Q: The target is an NTPase from a Clostridia bacterium, with this sequence: MKVLLTGEIQVGKTTIINRLLEELQLTPSGFRTLRQIIAGKQVGFVMKDLTGIVPADCHPLYIAKGGAQGYWEPVIDTFEDWGVKILQESLASPKDLILMDELGHFESTAFTFQQKVQECLSSPIPVLGVIKQRSTPFLDHIRSRDDVHIITITRNNRNEQYAKIKAYLQANYKRTDLRQ

The starting minibinder has this sequence: QKFIEDDDDFEKFVMAIADILDDKYFKGELDKELFKEFLKKYPSAAYYIRYLLEKDPDFAKEFLKYFKSKDFDKIKKFILKRLSKKGGFFYSQ

Predicted complex (target, then binder):
């Protein structure tokens, strides 16, 4: 089971994911993307580790910082170091699913991280996440995979899609519950 | 609001990249307005072009040659082909 949500800004993709995890009581591995705000100003984006391998005293895992000319500059080393380690841990010590919220363009030249994402998508471990609508070779390849369900969320289809995704996830975990 | 800033931020990125790359690698030979149009159509190309300029010493000269064709699809294919040779992954369907 591999499900990636996409859609326009502010349609509630992360809210859908949070409700699914809570209602189905699923514990994710993988990562989230958060805004880093200092003194009321966004200074960048950080990766939040869901595996627990990043030490508590580690510096913020910036994946993008404010550039000199007012744009977000990607921090490729974060993807290639901690990003890869987080996904490796997600494969080695599986939880209920691997969360990838979100896949975007900041990692466009983080080729080891991209390969690890593809390994997660090819694994038997369920994946849930968000993929940006932008066209990149990496994101386009993911969207072209036959084994990945890309679901476009809109204001008009949100409730219908939520119900479908929830049913799909429930069916996946019913098949595995009999072995655990 | 942050997603509105993301759109403005990307536009600023495209504009800044065009000026920086022309200064450093193309010495005014780049048609900057055409280059900005190309990056608006293929935004991720800015990341790949910068990466290739840094990693492949022959890329700047060949890019200018392809860029004079004004064929955006041909230019995009050249970038992707060169990217695969320099450690980028191409995912075949």
């Amino acid at each position: 089971m591999k499900v990636l949500l996409t859609g326009e800004i502010q349609v509630g993709k992360t809210t859908i994911i949070n409700r699914l995890l809570e209602e189905l009581q699923l514990t994710p591995s993988g990562f989230r993307t958060l805004r880093q705000i200092i003194a009321g100003k966004q200074v960048g984006f950080v990766m939040k580790d869901l595996t627990g391998i990043v030490p508590a005293d580690c510096h913020p895992l910036y994946i993008a910082k404010g550039g000199a000319q007012g744009y977000w500059e990607p921090v490729i080393d974060t993807f290639e170091d901690w990003g890869v380690k987080i996904l490796q841990e997600s494969l080695a010590s599986p939880k209920d699913l691997i969360l990838m919220d979100e896949l975007g363009h900041f990692e466009s030249t983080a080729f080891t991280f991209q390969q690890k994402v593809q390994e997660c998508l090819s694994s038997p471990i369920p994946v849930l996440g968000v993929i940006k609508q932008r066209s990149t070779p990496f994101l386009d390849h993911i969207r072209s995979r036959d084994d990945v369900h890309i679901i476009t969320i809109t204001r008009n289809n949100r409730n219908e899609q939520y119900a479908k995704i929830k049913a799909y996830l429930q069916a996946n975990y019913k098949r595995t519950d009999l072995r655990q | 609001q942050k997603f509105i800033e993301d759109d403005d931020d990307f536009e600023k990125f495209v504009m800044a990249i065009a000026d920086i790359l022309d200064d450093k690698y193309f010495k005014g030979e780049l048609d900057k307005e055409l280059f900005k149009e190309f990056l608006k159509k293929y935004p991720s190309a800015a990341y790949y072009i910068r990466y290739l300029l840094e990693k492949d010493p022959d890329f700047a000269k060949e890019f200018l040659k392809y860029f004079k064709s004004k064929d955006f699809d041909k230019i995009k294919k050249f970038i992707l082909k060169r990217l695969s040779k320099k450690g980028g992954f191409f995912y075949s369907q």

A: The structures and the effect of every mutation come from computed predictions, not measurements.

Q: What does F10L+I20P+R50K+S92H do to the starting binder?

A: It ranks far worse, with no reliable placement on the target. In the starting binder, Phe10 rests against target His105 and Arg134, Arg50 forms a salt bridge with target Glu73, and Ser92 grazes target His141. Binder Ile20 has no steady contact, but proline there could break helix 1. Either a damaged fold or weakened contacts might explain the drop.

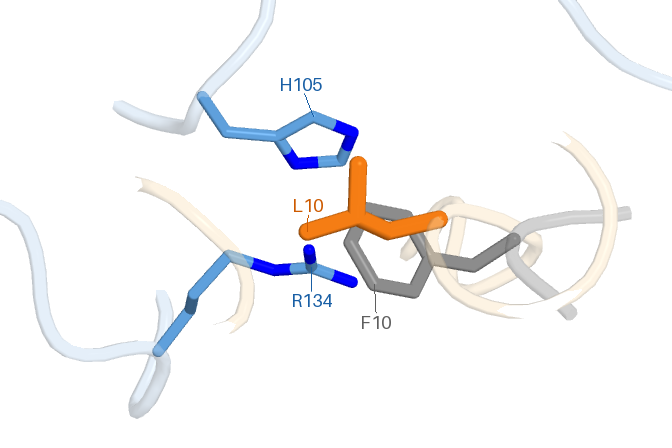
F10L is shown with the old side chain in gray, the new one in orange, and target His105 and Arg134 in blue. Here and below, any dashes link polar atoms that lie close in one sampled model; the discussion ignores those that don't recur across predictions.

Q: How does K2I+Y51H compare with the start?

A: Predicted affinity is lower, and the binding arrangement becomes uncertain. Binder Lys2 only brushes target Arg35 and Gln42, whereas Tyr51, in helix 3, packs against target Thr109 and Phe111. A smaller, more polar histidine may cover that largely nonpolar patch less well, though the two mutations are not separated.

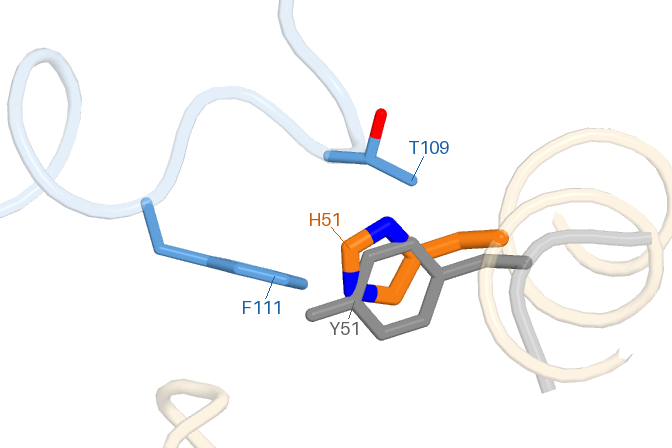
Y51H is shown beside target Thr109 and Phe111.

Q: What about A16L+R50N?

A: This pair is computed to be strongly unfavorable, leaving no convincing complex, so the start remains the current lead. Binder Ala16 sits against target Tyr71, where leucine may be too bulky. Asparagine, short and neutral, cannot reproduce the salt bridge from binder Arg50 to target Glu73. Either change could be responsible.

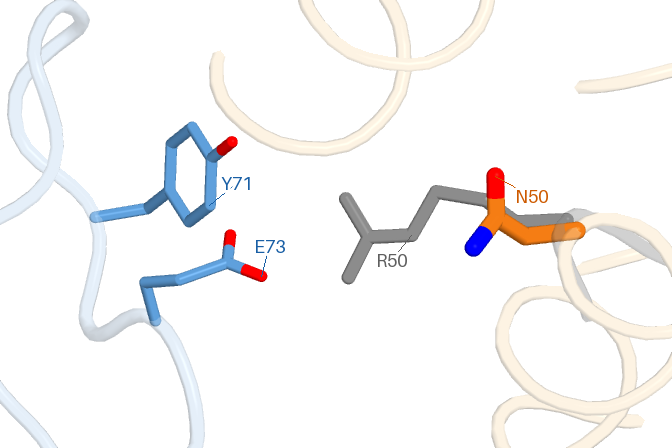
R50N is overlaid on the earlier design's pose, near target Tyr71 and Glu73.

Q: And G87Y on its own?

A: It ranks better and becomes the current lead. Binder residue 87, in helix 5, only skims target Phe111 as either glycine or tyrosine, so its own contact does not explain the gain. The binder shifts, however: its Phe90 now meets target Gln115, and its Tyr91 gains a hydrogen bond to target Gln118 and packing against Pro137. The benefit may come indirectly, through the seating of this loop.

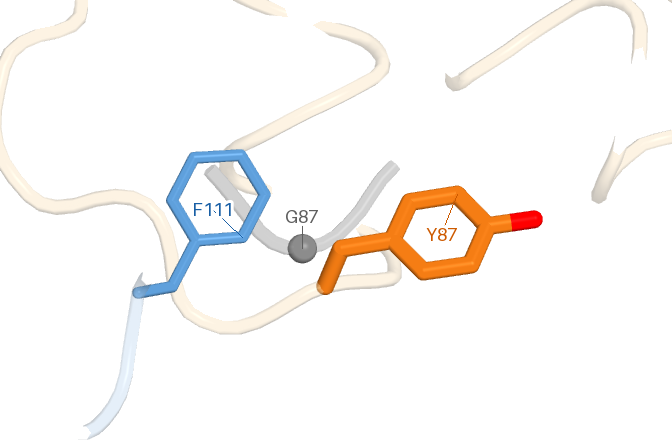
G87Y is shown next to target Phe111.

Q: With Tyr87 in the binder, what comes of D9N+R50M+Y51L+Y91F?

A: The variant is predicted to bind much more weakly, and its position is unresolved. In the current lead, Asp9 lies against target Tyr71 and Trp72 and hydrogen-bonds to the latter's backbone. Besides altering that residue, the variant removes the charge facing target Glu73, the ring against target Thr109 and Phe111, and a hydroxyl that may bond to target Gln118. No single loss can be blamed.

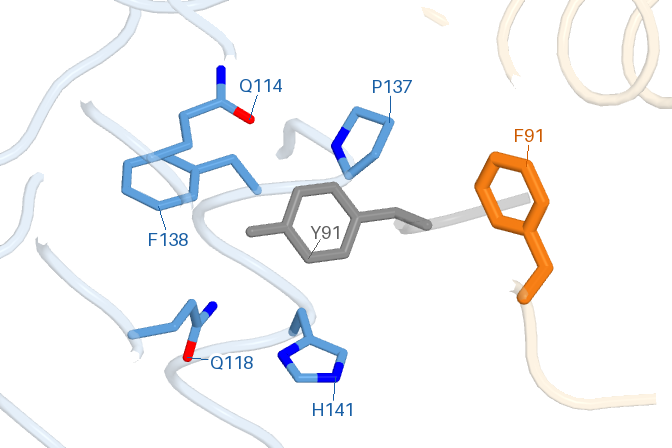
Y91F is overlaid on the earlier pose, among target Gln114, Gln118, Pro137, Phe138 and His141.

Q: How does D9A+Y51N fare?

A: It ranks far worse, with no dependable model of the complex. Alanine lacks the polar group that binder Asp9 offers to the backbone of target Trp72. Asparagine lacks the broad ring that binder Tyr51 lays against target Thr109 and Phe111. Two separate parts of the interface plausibly weaken together.

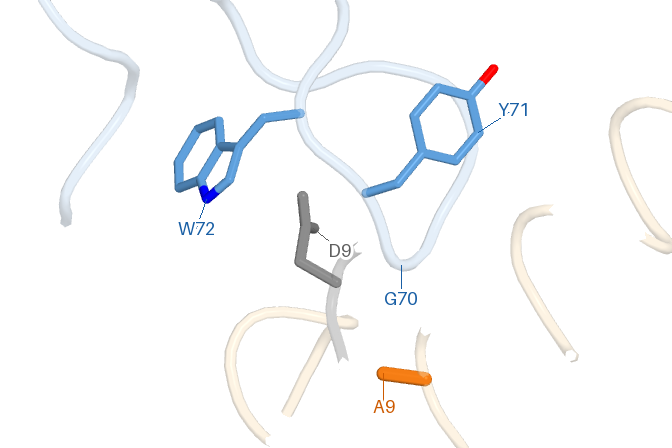
D9A is superimposed on the earlier pose, beside target Gly70, Tyr71 and Trp72.

Q: What happens with D9E+Y47W+Y51L+Y87A?

A: Predicted affinity is much lower, and the new contacts cannot be established. Binder Tyr47, in helix 3, fits against target Pro74, His105 and Ser108, where tryptophan may be too large. The variant also lengthens binder Asp9, removes the ring at 51 and gives up the helpful Tyr87, so there are several possible causes.

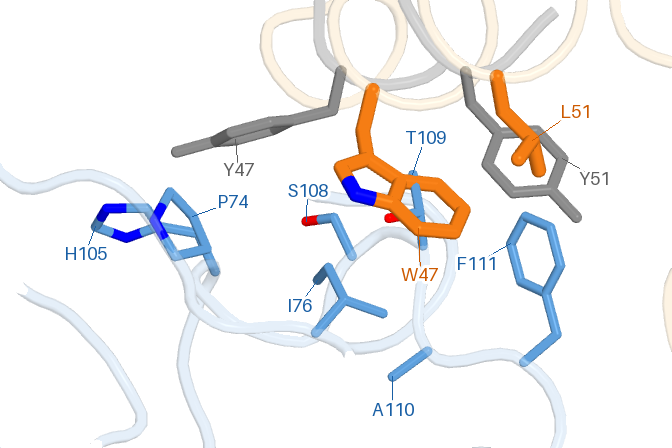
Y47W+Y51L is overlaid on the earlier pose, with target residues including Pro74, His105, Ser108, Thr109 and Phe111.

Q: What is the effect of D6E+D7N?

A: It is computed to be unfavorable, and the binder has no clear placement. Both positions lie in helix 1, where the current lead's Asp7 forms a salt bridge with target Arg134 and its Asp6 just reaches the same residue. Neutralizing Asp7 would remove that charge pairing, although the longer side chain at 6 may also matter.

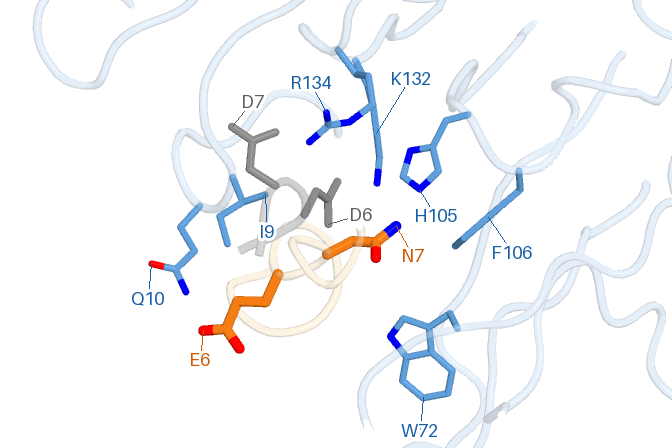
D6E+D7N is superimposed on the earlier pose, with target residues including His105, Phe106, Lys132 and Arg134.

Q: And D6E+Y87H?

A: That variant ranks far worse and yields no trustworthy pose. In the current lead, Asp6 makes only glancing contact with target Arg134, as Tyr87 does with target Phe111. Such light contacts do not explain so large a drop.

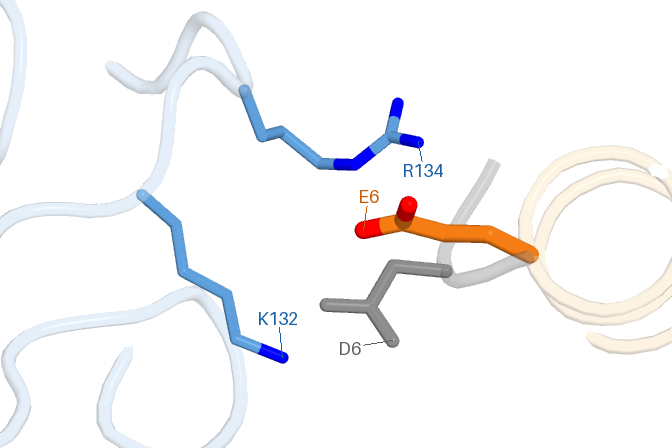
D6E is overlaid on the earlier pose, near target Lys132 and Arg134.

Q: Where does F13V+F90A land?

A: Binding is predicted to be much weaker, with no settled arrangement. Binder Phe13, in helix 1, presses against target Tyr71, and binder Phe90 against target Gln115. Both mutations replace a large ring with a small side chain, probably costing contact surface, and valine is also a relatively poor helix former.

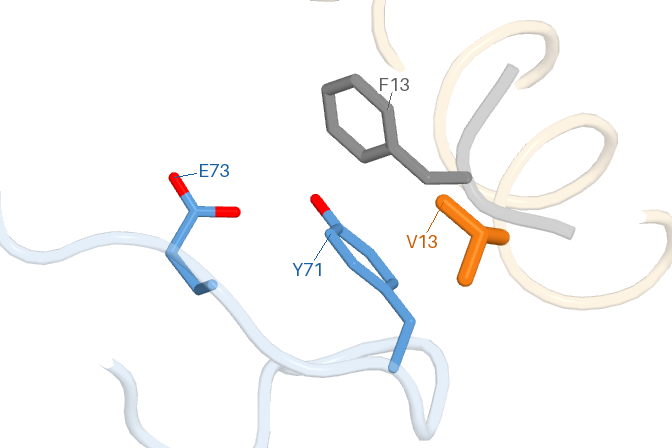
F13V is shown with target Tyr71 and Glu73.

Q: What does Y48E do by itself?

A: It is computed to be strongly unfavorable, enough alone to leave the complex uncertain. Binder Tyr48, in helix 3, spans target Ser108, Thr109, Phe111 and Pro137. None of these offers a positive charge, so glutamate probably sacrifices the ring's packing while bringing an unpaired charge to a partly nonpolar surface.

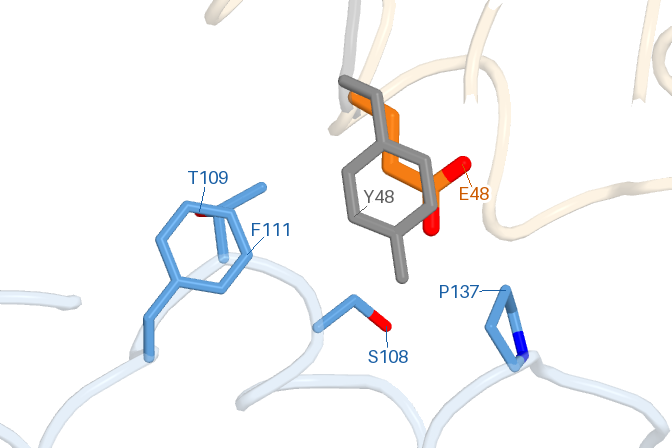
Y48E is shown among target Ser108, Thr109, Phe111 and Pro137.

Q: How about D9L+F89K?

A: It ranks far worse, without a credible pose, and the G87Y design remains the current lead. Leucine's side chain cannot hydrogen-bond to the backbone of target Trp72. Binder Phe89, in the C-terminal loop, nestles against target Phe111 and Pro137, a hydrophobic pair likely to suit a charged lysine poorly.

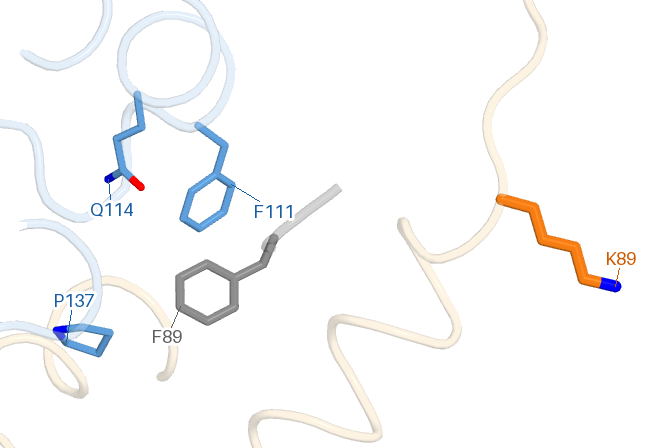
F89K is superimposed on the earlier pose, beside target Phe111, Gln114 and Pro137.

Q: What follows from F3Y+E5D?

A: Predicted affinity is higher, and both mutations join the current lead. In the binder's N-terminal loop, Asp5 packs against target Ile9, which Glu5 only grazes, and Tyr3 brushes target Arg35, whereas Phe3 has no steady partner. Elsewhere, binder Tyr47 gains a hydrogen bond to target His105, while binder Asp9 loses its bond to the backbone of target Trp72. The gain may reflect these small adjustments together.

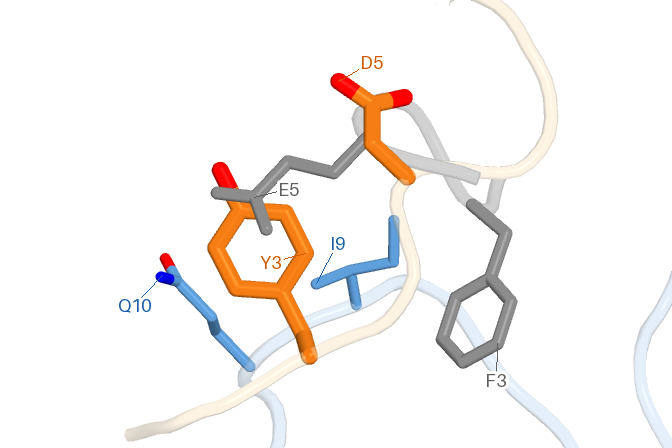
F3Y+E5D is shown near target Ile9 and Gln10, with the old binder overlaid on the new pose.

Q: From there, what does Q1N+D9S+Y51F+F90P do?

A: This variant is predicted to bind more tightly, and all four mutations carry forward. Binder Asp9 packs and hydrogen-bonds with target Trp72; Ser9 touches both Tyr71 and Trp72 and restores the bond to the Trp72 backbone. Nearby, the backbones of binder Ile4 and Asp6 gain hydrogen bonds to target Trp72 and His105, respectively, and Ile4 also packs against that tryptophan. A small polar serine may let this stretch settle closer.

Binder Phe51 keeps the contacts with target Thr109 and Phe111, suggesting that the tyrosine hydroxyl is dispensable. Binder Asn1 loses a faint contact with target Gln10, and Pro90 gives up packing against target Gln115 and Gln118. No one mutation can take the credit.

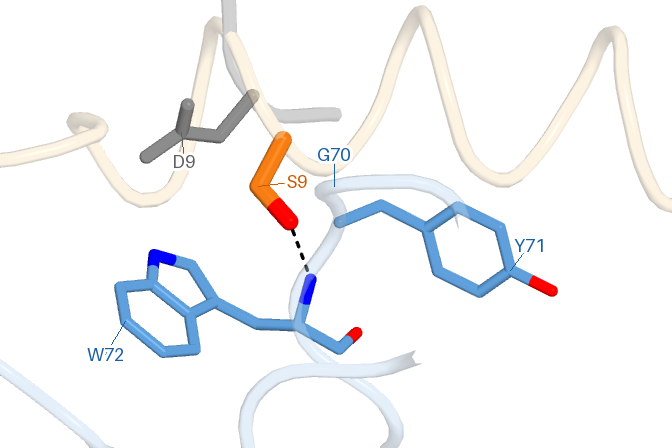
D9S is shown beside target Gly70, Tyr71 and Trp72.

Q: What is the result of K12R+F13W+Y48K+G88A?

A: It ranks far worse, and its contacts cannot be read reliably. Binder Lys12 only skims target Gly70 and Tyr71, as Gly88 does target Gln115. The firmer contacts are likelier causes: tryptophan at 13 may crowd target Tyr71, and lysine at 48, like glutamate earlier, swaps a ring for a charge beside target Phe111 and Pro137.

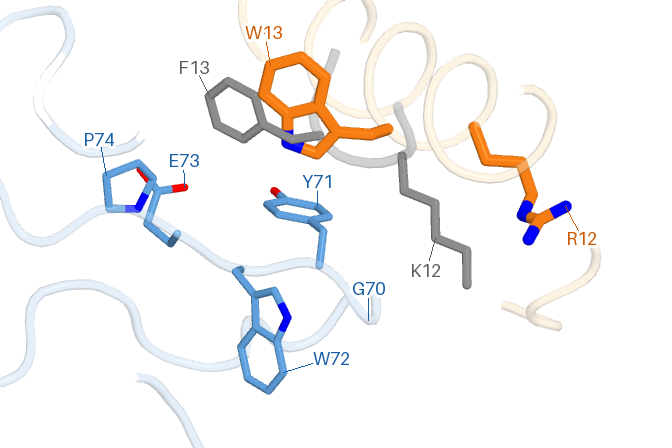
K12R+F13W is overlaid on the earlier pose, along target Gly70, Tyr71, Trp72, Glu73 and Pro74.

Q: How does D5E+D6E+Y47F+F89Y compare?

A: Predicted affinity is much lower, with no well-defined complex. In the current lead, Asp6 sits against target Phe45 and Phe106 and pairs with Lys132, close to the like-charged target Glu102, so a longer glutamate may fit poorly. Phenylalanine at 47 lacks the hydroxyl for bonding to target His105. The variant also reverts binder Asp5, which packs against target Ile9, and adds a hydroxyl near target Phe111 and Pro137. Any of these could contribute.

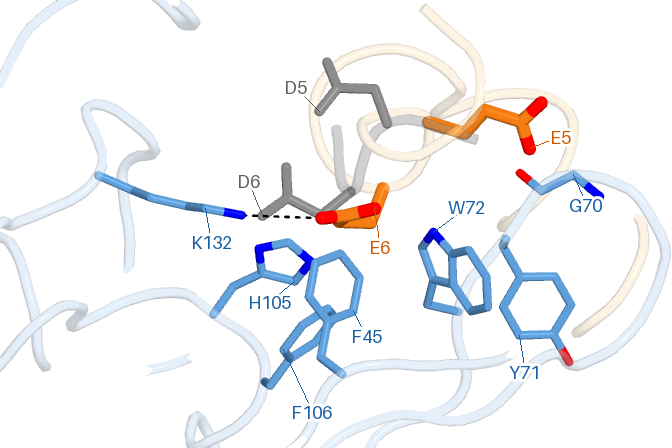
D5E+D6E is shown with target residues including Phe45, Trp72, His105, Phe106 and Lys132.

Q: And F89M+S92P?

A: The pair is computed to be favorable and is kept. Binder Met89 lies against target Phe111 and Pro137 just as Phe89 does, and residue 92 has no steady contact as either serine or proline. Binder Tyr3 loses a contact with target Ile37. Flexible methionine may fit the patch better, or proline may stiffen the tail, but the contacts do not account for the gain.

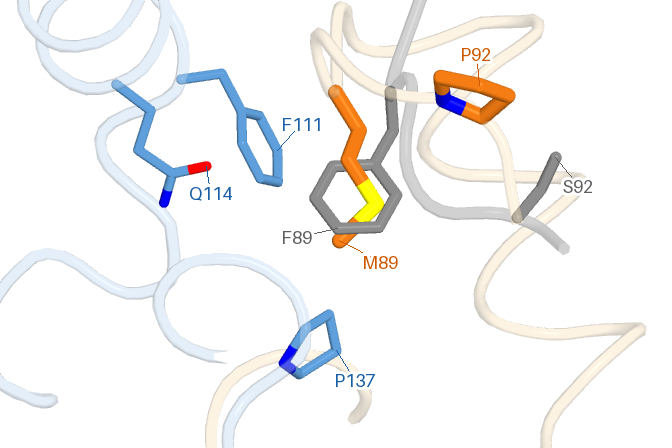
F89M+S92P is shown with target Phe111, Gln114 and Pro137.

Q: Which design is best overall?

A: The design carrying Q1N+F3Y+E5D+D9S+Y51F+G87Y+F89M+F90P+S92P ranks far better than the start, and its interface is predicted with confidence. Its sequence is: NKYIDDDDSFEKFVMAIADILDDKYFKGELDKELFKEFLKKYPSAAYYIRFLLEKDPDFAKEFLKYFKSKDFDKIKKFILKRLSKKYGMPYPQ

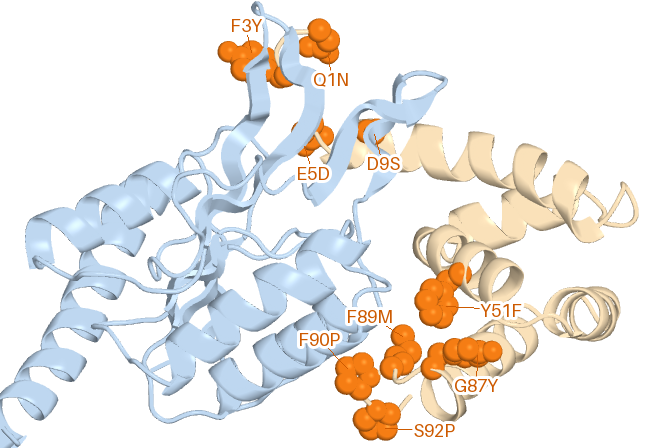
The final complex is shown with the target in pale blue, the binder in pale orange, and side chains that differ from the start as orange spheres.

Q: What does this target want from a binder?

A: The predictions favor two helices and a loop that combine aromatic packing with matched charges. On binder helix 1, that means Phe10 against target His105 and Arg134, Phe13 and a small Ala16 against target Tyr71, and a compact hydrogen-bonding residue such as Ser9 at target Trp72. Acidic binder residues meet the basic patch: Asp6 pairs with target Lys132, and Asp7 and Glu11 with target Arg134.

On binder helix 3, they favor Tyr47 bonding to target His105, Tyr48 across target Ser108, Thr109 and Pro137, Arg50 opposite target Glu73, and phenylalanine or tyrosine at 51 beside target Phe111. Nonpolar binder Leu83, Met89 and, in the final design, Pro90 also gather around that phenylalanine, while binder Tyr91 covers target Phe138 and His141. Tyrosine at binder position 87 helps, apparently indirectly.

The clearest thing to avoid is a charge in place of binder Tyr48. Variants that lengthen Asp6, replace Arg50 or Tyr47, put a smaller residue at 51 or add polarity at 89 also rank worse, though those mutations always come with others, so their individual predicted costs remain uncertain.